Interviewer: A lysine on one of the target's helices meets our nanobody through a salt bridge, a hydrogen bond and side-chain packing at once. The target is a DUF1902 domain-containing protein from the Burkholderia cepacia complex, or possibly one domain of it: MGHDRASLVKVTIKREDGMLFAKSADLEGLFVCAATNEQLSKRLMQAIAKLASFTSGVEVRVDPVLEGGATASDRPIDKFIVHYAAA

The starting nanobody, numbered sequentially along its chain, is: QVQLVESGGGLVQPGGSLRLSCAASGFTISTYLMAWFRQAPGKEREGVSWLNPIDGRTTYVDSVKDRFTISRHNANNTVYLQMNMLKPEDTAIYYCAASILAGPYTFSKFYDYWGQGTQVTVSS

Predicted structure:
């Protein structure tokens, strides 16, 4: 009842030929590409929400795991918390 | 504002050719999975052709293989479908679609943007 359902999704990000692409062992079928780190992070939140909601059958909310400090803001976001709505 | 606009549809005789265009605005097609789907009267929407943004590979449903060619022109932000040797069974509304997800490319529900469709009619 007051207990959140949440899971961690870790993303592997690679750059090849000026393009970023991302996948995850935690969420089968997640494969996303983008031109910039900012675009990739935004697309990952959208894609994870869509795929996780489809797989689970409920609506989800996705939040990035943000590290503090200016140097952390230069990295693509590669960890996300998925919050599942009660059925 | 994201938009996909298809054009180039029409009436053509069996054996004829058409080239469909899909002009994209509000996003750059080069990092999206771009696809063509079609829906014939009374039938479910089916995938026709796919252009993978990562490796540039093209994939086709068996019924159109060797007759249809998907391509893109990044400078114009436009995707094309060249349709040759058209048959009556190719008659359908053709839709352009784009997805941020390159993995589950055959599932229409994973496409983020859709055009309004362009009618292709193959009849004598």
């Amino acid at each position: 009842m007051g207990h959140d359902r949440a899971s961690l999704v870790k993303v592997t990000i690679k750059r090849e030929d000026g393009m970023l692409f991302a996948k995850s062992a935690d969420l089968e079928g997640l494969f996303v590409c983008a031109a910039t780190n900012e675009q990739l992070s935004k697309r990952l939140m959208q894609a994870i929400a869509k795929l996780a909601s489809f797989t689970s059958g409920v609506e989800v909310r996705v939040d990035p795991v943000l590290e503090g400090g200016a140097t952390a803001s230069d990295r693509p976001i590669d960890k996300f918390i998925v919050h599942y709505a009660a059925a | 504002q994201v938009q996909l606009v298809e054009s180039g549809g029409g009436l053509v005789q069996p054996g004829g050719s058409l080239r469909l265009s899909c002009a994209a605005s509000g996003f750059t097609i080069s990092t999206y999975l771009m696809a063509w789907f079609r829906q014939a009267p009374g039938k479910e929407r089916e995938g026709v052709s796919w252009l993978n943004p990562i490796d540039g590979r093209t994939t086709y449903v068996d019924s159109v293989k060797d007759r249809f060619t998907i391509s893109r022109h990044n400078a114009n932000n436009t995707v094309y479908l060249q349709m040759n040797m058209l048959k009556p069974e190719d008659t359908a509304i053709y839709y352009c679609a784009a997805s941020i997800l390159a993995g589950p490319y055959t599932f229409s529900k994973f496409y983020d943007y859709w055009g309004q469709g362009t009618q292709v009619t193959v009849s004598s």

Designer: That is target Lys50. All structures and binding effects here are computed, not measured, and may be mistaken.

Interviewer: The first round swaps the nanobody's Thr31 to Val, Tyr32 to Lys and Tyr111 to Val. In CDR1, Thr31 touches target Met19, Ala34 and Ala35, and both it and Tyr32 hydrogen-bond to target Arg43. Tyr111 in CDR3 grazes target Lys50. Does this reduce predicted binding?

Designer: Yes, and no reliable pose emerges. Losing two hydroxyls and putting a positive charge near the arginine could both contribute.

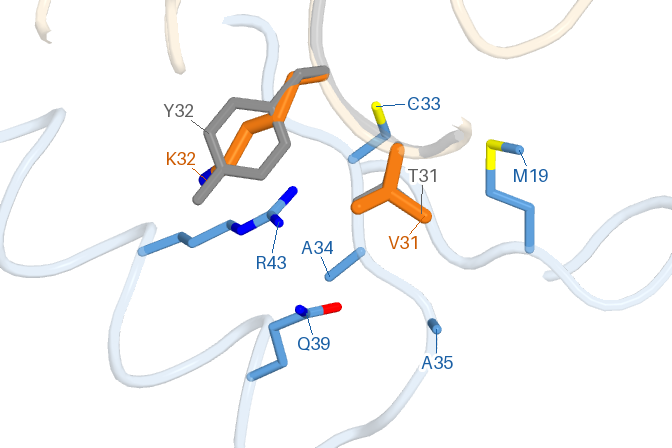
Thr31 to Val and Tyr32 to Lys, overlaid on the earlier pose near target Met19 and Arg43, with old side chains gray, new ones orange and target residues blue. Throughout, dashed lines are the polar contacts of just the one model drawn; the discussion ignores those that don't recur across predictions.

Interviewer: Ile100 in CDR3 rests against target Arg43 and Gln46. Should Ile100 to Val go into affinity maturation?

Designer: No, it seems to undermine predicted binding, leaving the placement uncertain. Isoleucine's extra carbon may be needed to reach that helix.

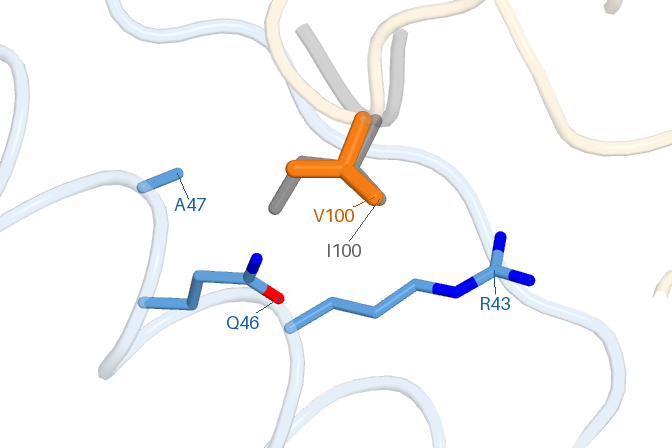
Ile100 to Val beside target Arg43, Gln46 and Ala47.

Interviewer: Take Tyr32 to Glu, beside target Arg43, with Ile54 to Leu in CDR2, which contacts target Phe21, Phe31 and Cys33. Stronger or weaker?

Designer: Weaker, by prediction, with no dependable pose. A negative charge near the arginine sounds attractive, but may not replace a ring. Either swap could be responsible.

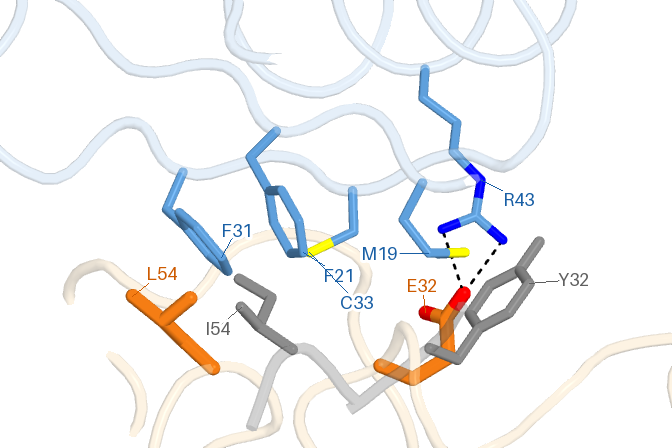
Ile54 to Leu and Tyr32 to Glu near target Phe21, Phe31 and Arg43.

Interviewer: Leu101 in CDR3 touches target Leu30 and Ala47. Does Leu101 to Val impair binding?

Designer: No, predicted binding is about equal, so we keep the starting design. Valine loses target Leu30, but Gly103 gains a backbone hydrogen bond with target Gly29, and Pro104 meets target Leu51 and Phe54, perhaps compensating.

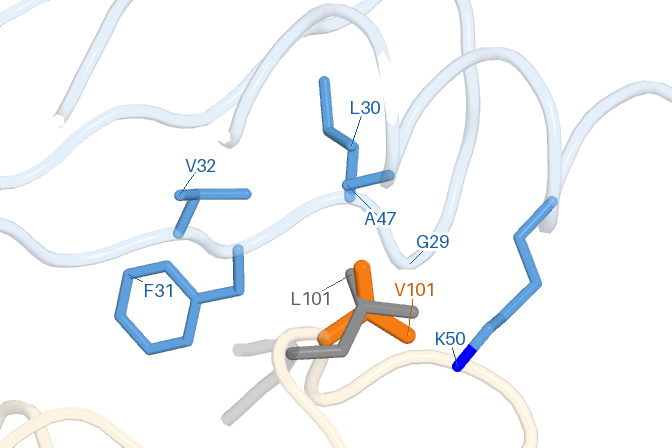
Leu101 to Val near target Leu30 and Ala47.

Interviewer: Now Thr31 to Arg, Ile54 to Thr and Gly103 to Leu. The first two hold the contacts described, while Gly103 brushes target Gly29 and Phe31. Is binding reduced?

Designer: Yes, the prediction worsens and gives no trustworthy pose. Charge repulsion, lost hydrophobic surface and crowding are all plausible causes.

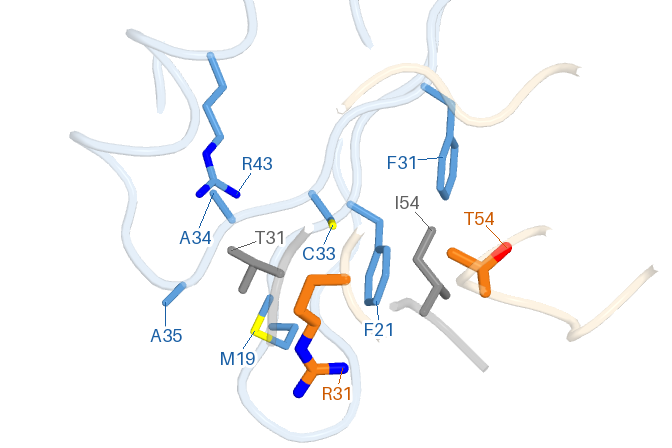
Thr31 to Arg and Ile54 to Thr near target Phe21, Phe31 and Arg43.

Interviewer: Phe110 in CDR3 lies against target Lys50, Leu51 and Phe54, and its backbone hydrogen-bonds to that lysine. Should Phe110 to Leu go forward?

Designer: Yes, it seems to boost predicted binding and becomes the running best. Leucine keeps only the packing on target Lys50 and Phe54, but Tyr105 now hydrogen-bonds to target Gly29's backbone and Phe107 reaches target Phe54. A smaller side chain may let the loop settle.

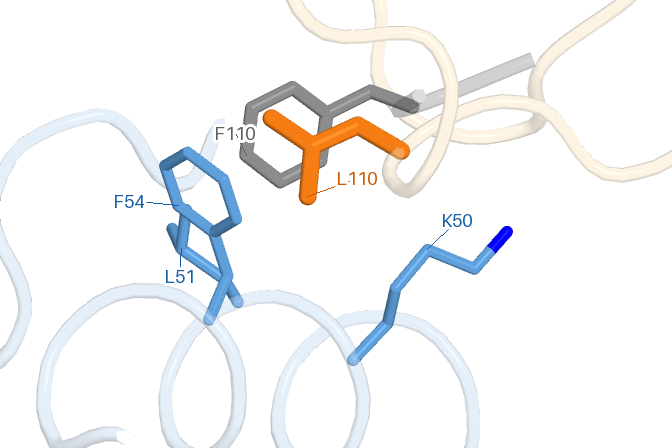
Phe110 to Leu beside target Lys50, Leu51 and Phe54.

Interviewer: Try Tyr32 to Lys with Phe107 to Tyr. They currently lean on target Arg43 and Phe54, respectively. Stronger or weaker?

Designer: Much weaker in the prediction, with no convincing pose. Lysine may repel the arginine, or the added hydroxyl may suit a greasy patch poorly.

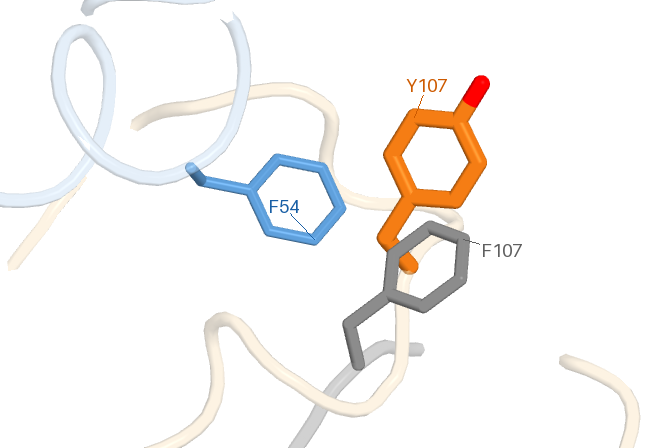
Phe107 to Tyr beside target Phe54.

Interviewer: Ala102 touches target Phe31 and shares a backbone hydrogen bond with it, while Lys109 contacts target Phe54. Do Ala102 to Leu and Lys109 to Ala impair binding?

Designer: No, they improve predicted binding, and both stay. Leu102 keeps those contacts and adds target Val32 and Cys33, though Pro53 loses that cysteine. Ala109 still touches target Phe54. Covering more strand may help, but neither swap is isolated.

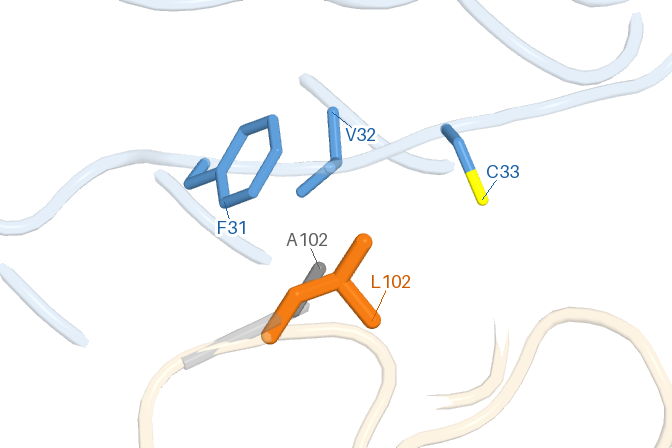
Ala102 to Leu beside target Phe31, Val32 and Cys33.

Interviewer: Does Leu101 to Phe, at target Leu30 and Ala47, with Phe107 to Val, at target Phe54, reduce binding?

Designer: Yes, in the model. Phe101 trades target Leu30 for Leu51, and Val107 keeps its partner. Thr31 loses target Cys33 and Ile100 loses target Gln46, so the ring may be displacing its neighbours.

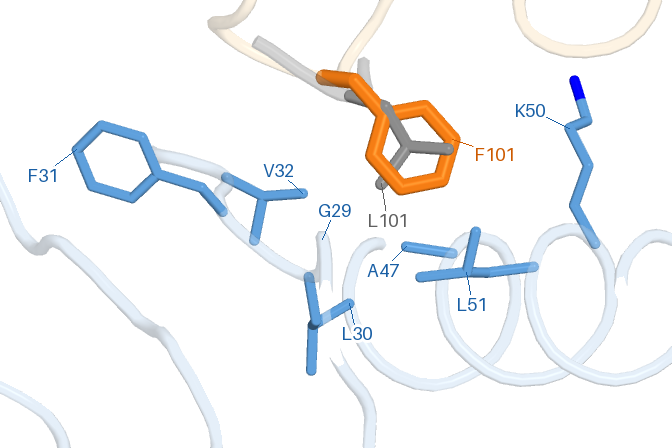
Leu101 to Phe near target Leu30, Ala47 and Leu51.

Interviewer: Asp112 forms the salt bridge with target Lys50. Should Asp112 to Ser go forward?

Designer: No, it seems to weaken predicted binding. Serine hardly reaches the lysine and has no charge, which suggests the bridge matters.

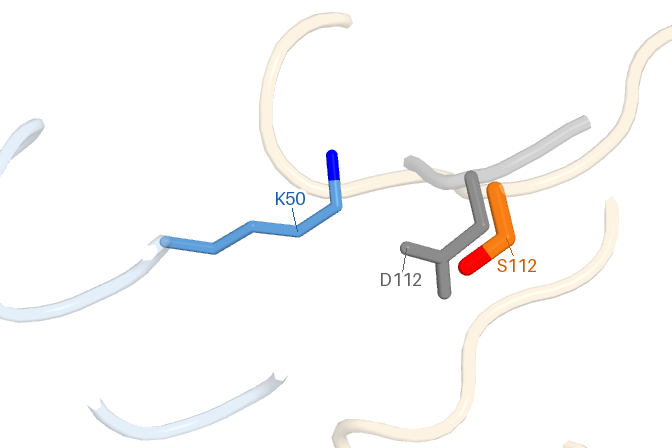
Asp112 to Ser beside target Lys50.

Interviewer: Consider Ile54 to Leu, Leu102 to Ala and Leu110 to Phe. Ile54 now touches target Phe21 and Cys33, Leu102 covers target residues 31 to 33, and Leu110 meets target Lys50, Leu51 and Phe54. Stronger or weaker?

Designer: Weaker, as computed. Leu54 trades target Cys33 for Phe31, Ala102 loses target Val32 and Cys33, and Phe110 keeps the same partners. Tyr105 loses its hydrogen bond. Undoing two accepted swaps probably contributes.

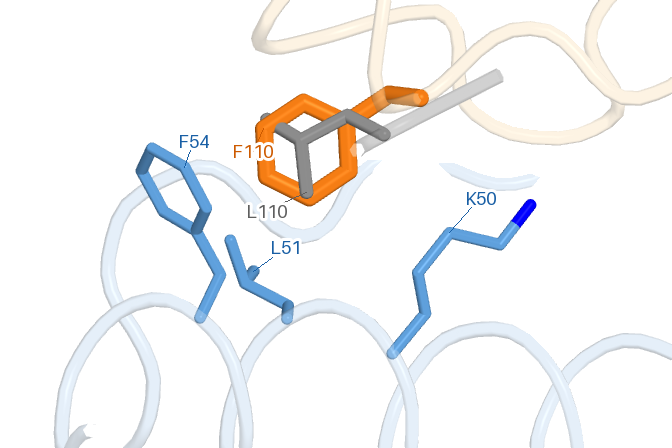
Leu110 to Phe beside target Lys50, Leu51 and Phe54.

Interviewer: From those same leucines, do Leu102 to Gln and Leu110 to Val impair binding?

Designer: Yes, predicted binding is badly impaired and the pose is unresolved. One swap puts a polar group on a hydrophobic surface and the other shortens the reach, so either could hurt.

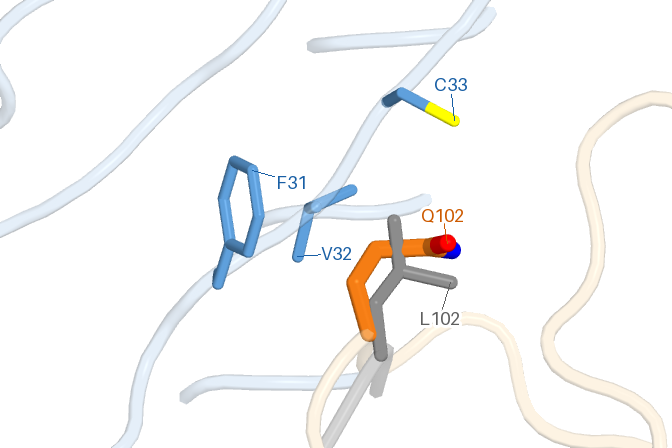
Leu102 to Gln beside target Phe31, Val32 and Cys33.

Interviewer: What about Leu102 to Ile on that strand, Ala109 to Thr at target Phe54, and Tyr111 to Gln, which skims target Lys50? Is binding reduced?

Designer: Yes, the model says so. Ile102 keeps leucine's contacts and Gln111 stays marginal, but Thr109 almost loses target Phe54 and Tyr105's hydrogen bond disappears. Those losses may outweigh Ile54 regaining target Phe31 and Leu110's backbone bonding to target Lys50.

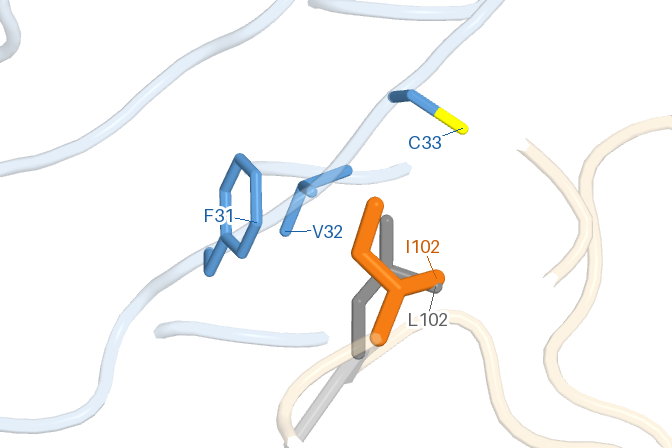
Leu102 to Ile beside target Phe31, Val32 and Cys33.

Interviewer: Ile100, Leu101 and Leu102 span the target's helix around Ala47 and its loop around Phe31. Should Ile100 to Ser, Leu101 to Phe and Leu102 to Pro go forward?

Designer: No, predicted binding falls sharply, without a credible pose. Proline has no backbone NH to donate, which could disrupt pairing with target Phe31, though the other swaps may share the blame.

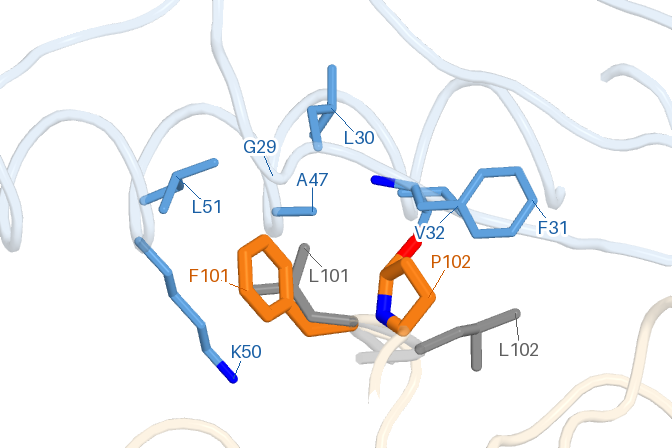
Leu101 to Phe and Leu102 to Pro near target Leu30, Phe31 and Ala47.

Interviewer: Take Tyr32 to Val, against target Arg43, with Asp112 to Lys, at the salt bridge. Stronger or weaker?

Designer: Far weaker by prediction, and the placement is unclear. Two lysines would likely repel, and valine offers the arginine no ring.

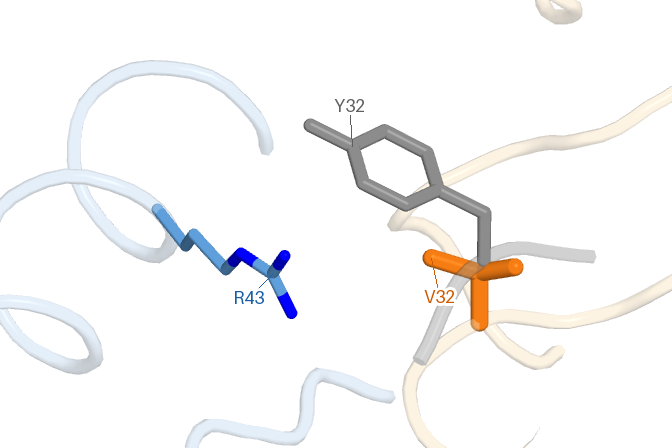
Tyr32 to Val beside target Arg43.

Interviewer: Neither Pro104 nor Ser108 in CDR3 steadily touches the target. Do Pro104 to Gly and Ser108 to Thr impair binding?

Designer: No, predicted binding improves, and both join the running best. Neither makes a lasting contact, so contacts don't explain it. Loop shape might.

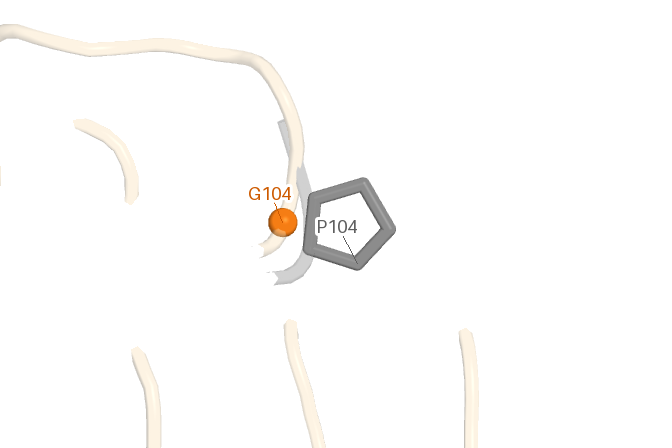
Pro104 to Gly, with no target residue close enough to draw.

Interviewer: Now Leu110 to Ile, Tyr111 to Phe and Asp112 to Glu. These are the leucine on the target helix, the tyrosine grazing target Lys50, and the salt bridge. Is binding reduced?

Designer: Yes, greatly, in the prediction. The pose shifts and all three only brush the lysine. Thr31 loses target Met19 and its backbone bond to target Arg43, and Ile100 loses target Gln46. Exact shape seems to matter even when chemistry is conserved.

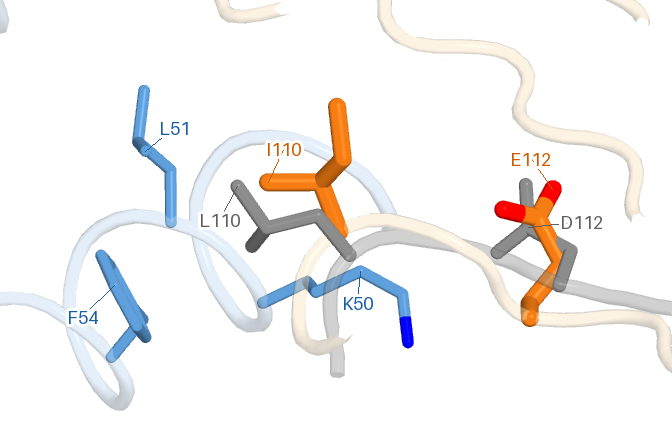
Leu110 to Ile and Asp112 to Glu near target Lys50, Leu51 and Phe54.

Interviewer: Asn52 has no regular partner, Ile54 contacts target Phe21, Phe31 and Cys33, and Tyr105 bonds to target Gly29. Should Asn52 to Ser, Ile54 to Val and Tyr105 to Trp go forward?

Designer: Yes, together they seem to boost predicted binding, and all stay. Ser52 remains unengaged, and Val54 keeps both phenylalanines but loses the cysteine. Trp105 exchanges the hydrogen bond for packing on target Gly29 and Leu51. Its broader ring may help, though the credit is shared.

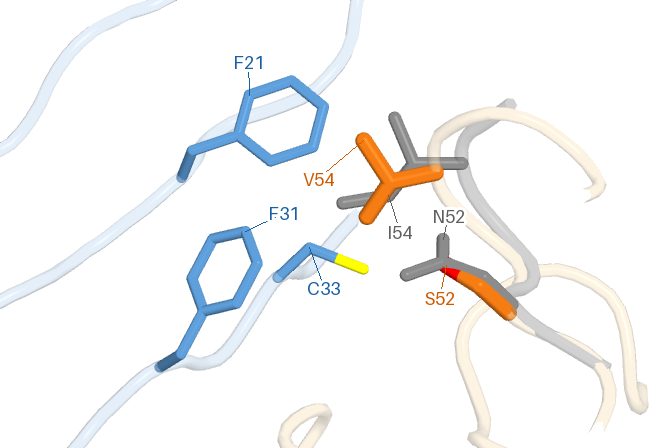
Ile54 to Val and Asn52 to Ser near target Phe21, Phe31 and Cys33.

Interviewer: Tyr32 still rests on target Arg43. With Tyr32 to Trp, is binding stronger or weaker?

Designer: Neither. It is predicted to be about equal, so tyrosine stays. Tryptophan also lies against the arginine, suggesting either ring serves, while Trp105 loses target Leu51.

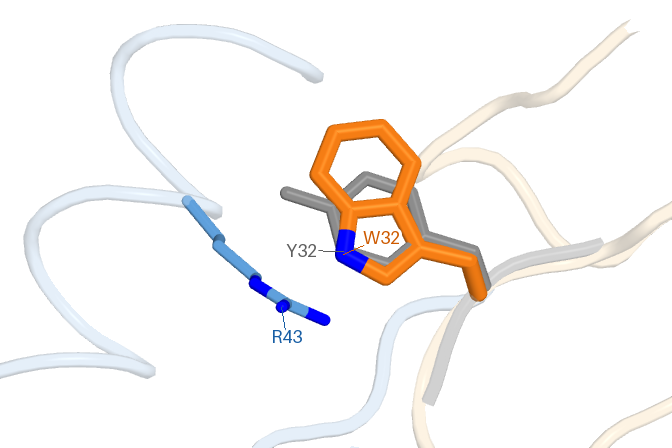
Tyr32 to Trp beside target Arg43.

Interviewer: Which design is best overall?

Designer: The one carrying Ser52, Val54, Leu102, Gly104, Trp105, Thr108, Ala109 and Leu110. It has a confident modelled interface and far better predicted binding than the start: QVQLVESGGGLVQPGGSLRLSCAASGFTISTYLMAWFRQAPGKEREGVSWLSPVDGRTTYVDSVKDRFTISRHNANNTVYLQMNMLKPEDTAIYYCAASILLGGWTFTALYDYWGQGTQVTVSS

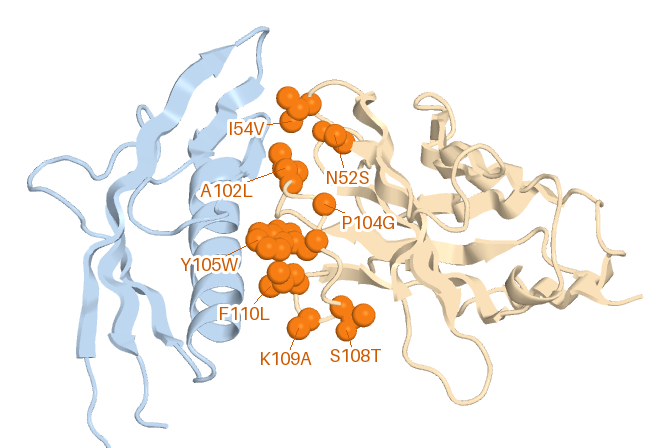
The final complex, with the target pale blue, the nanobody pale orange and changed side chains as orange spheres.

Interviewer: What does this target want from a binder?

Designer: The predictions favor a hydrophobic centre with polar anchors. On the nanobody, that means Ile100 along the helix, an aliphatic residue at 101, and Leu102 pairing its backbone with target Phe31. Trp105, Phe107, Ala109 and Leu110 cover the patch around target Leu51 and Phe54, while Val54 meets target Phe21 and Phe31. Thr31 and an aromatic ring at 32 hold target Arg43, and Asp112 pairs with target Lys50.

The predictions argue against shortening Ile100 or removing Asp112's charge. Less certainly, since these swaps come in groups, they disfavor positive charges facing target Arg43 or Lys50, glutamine or proline at 102, and valine or isoleucine at 110.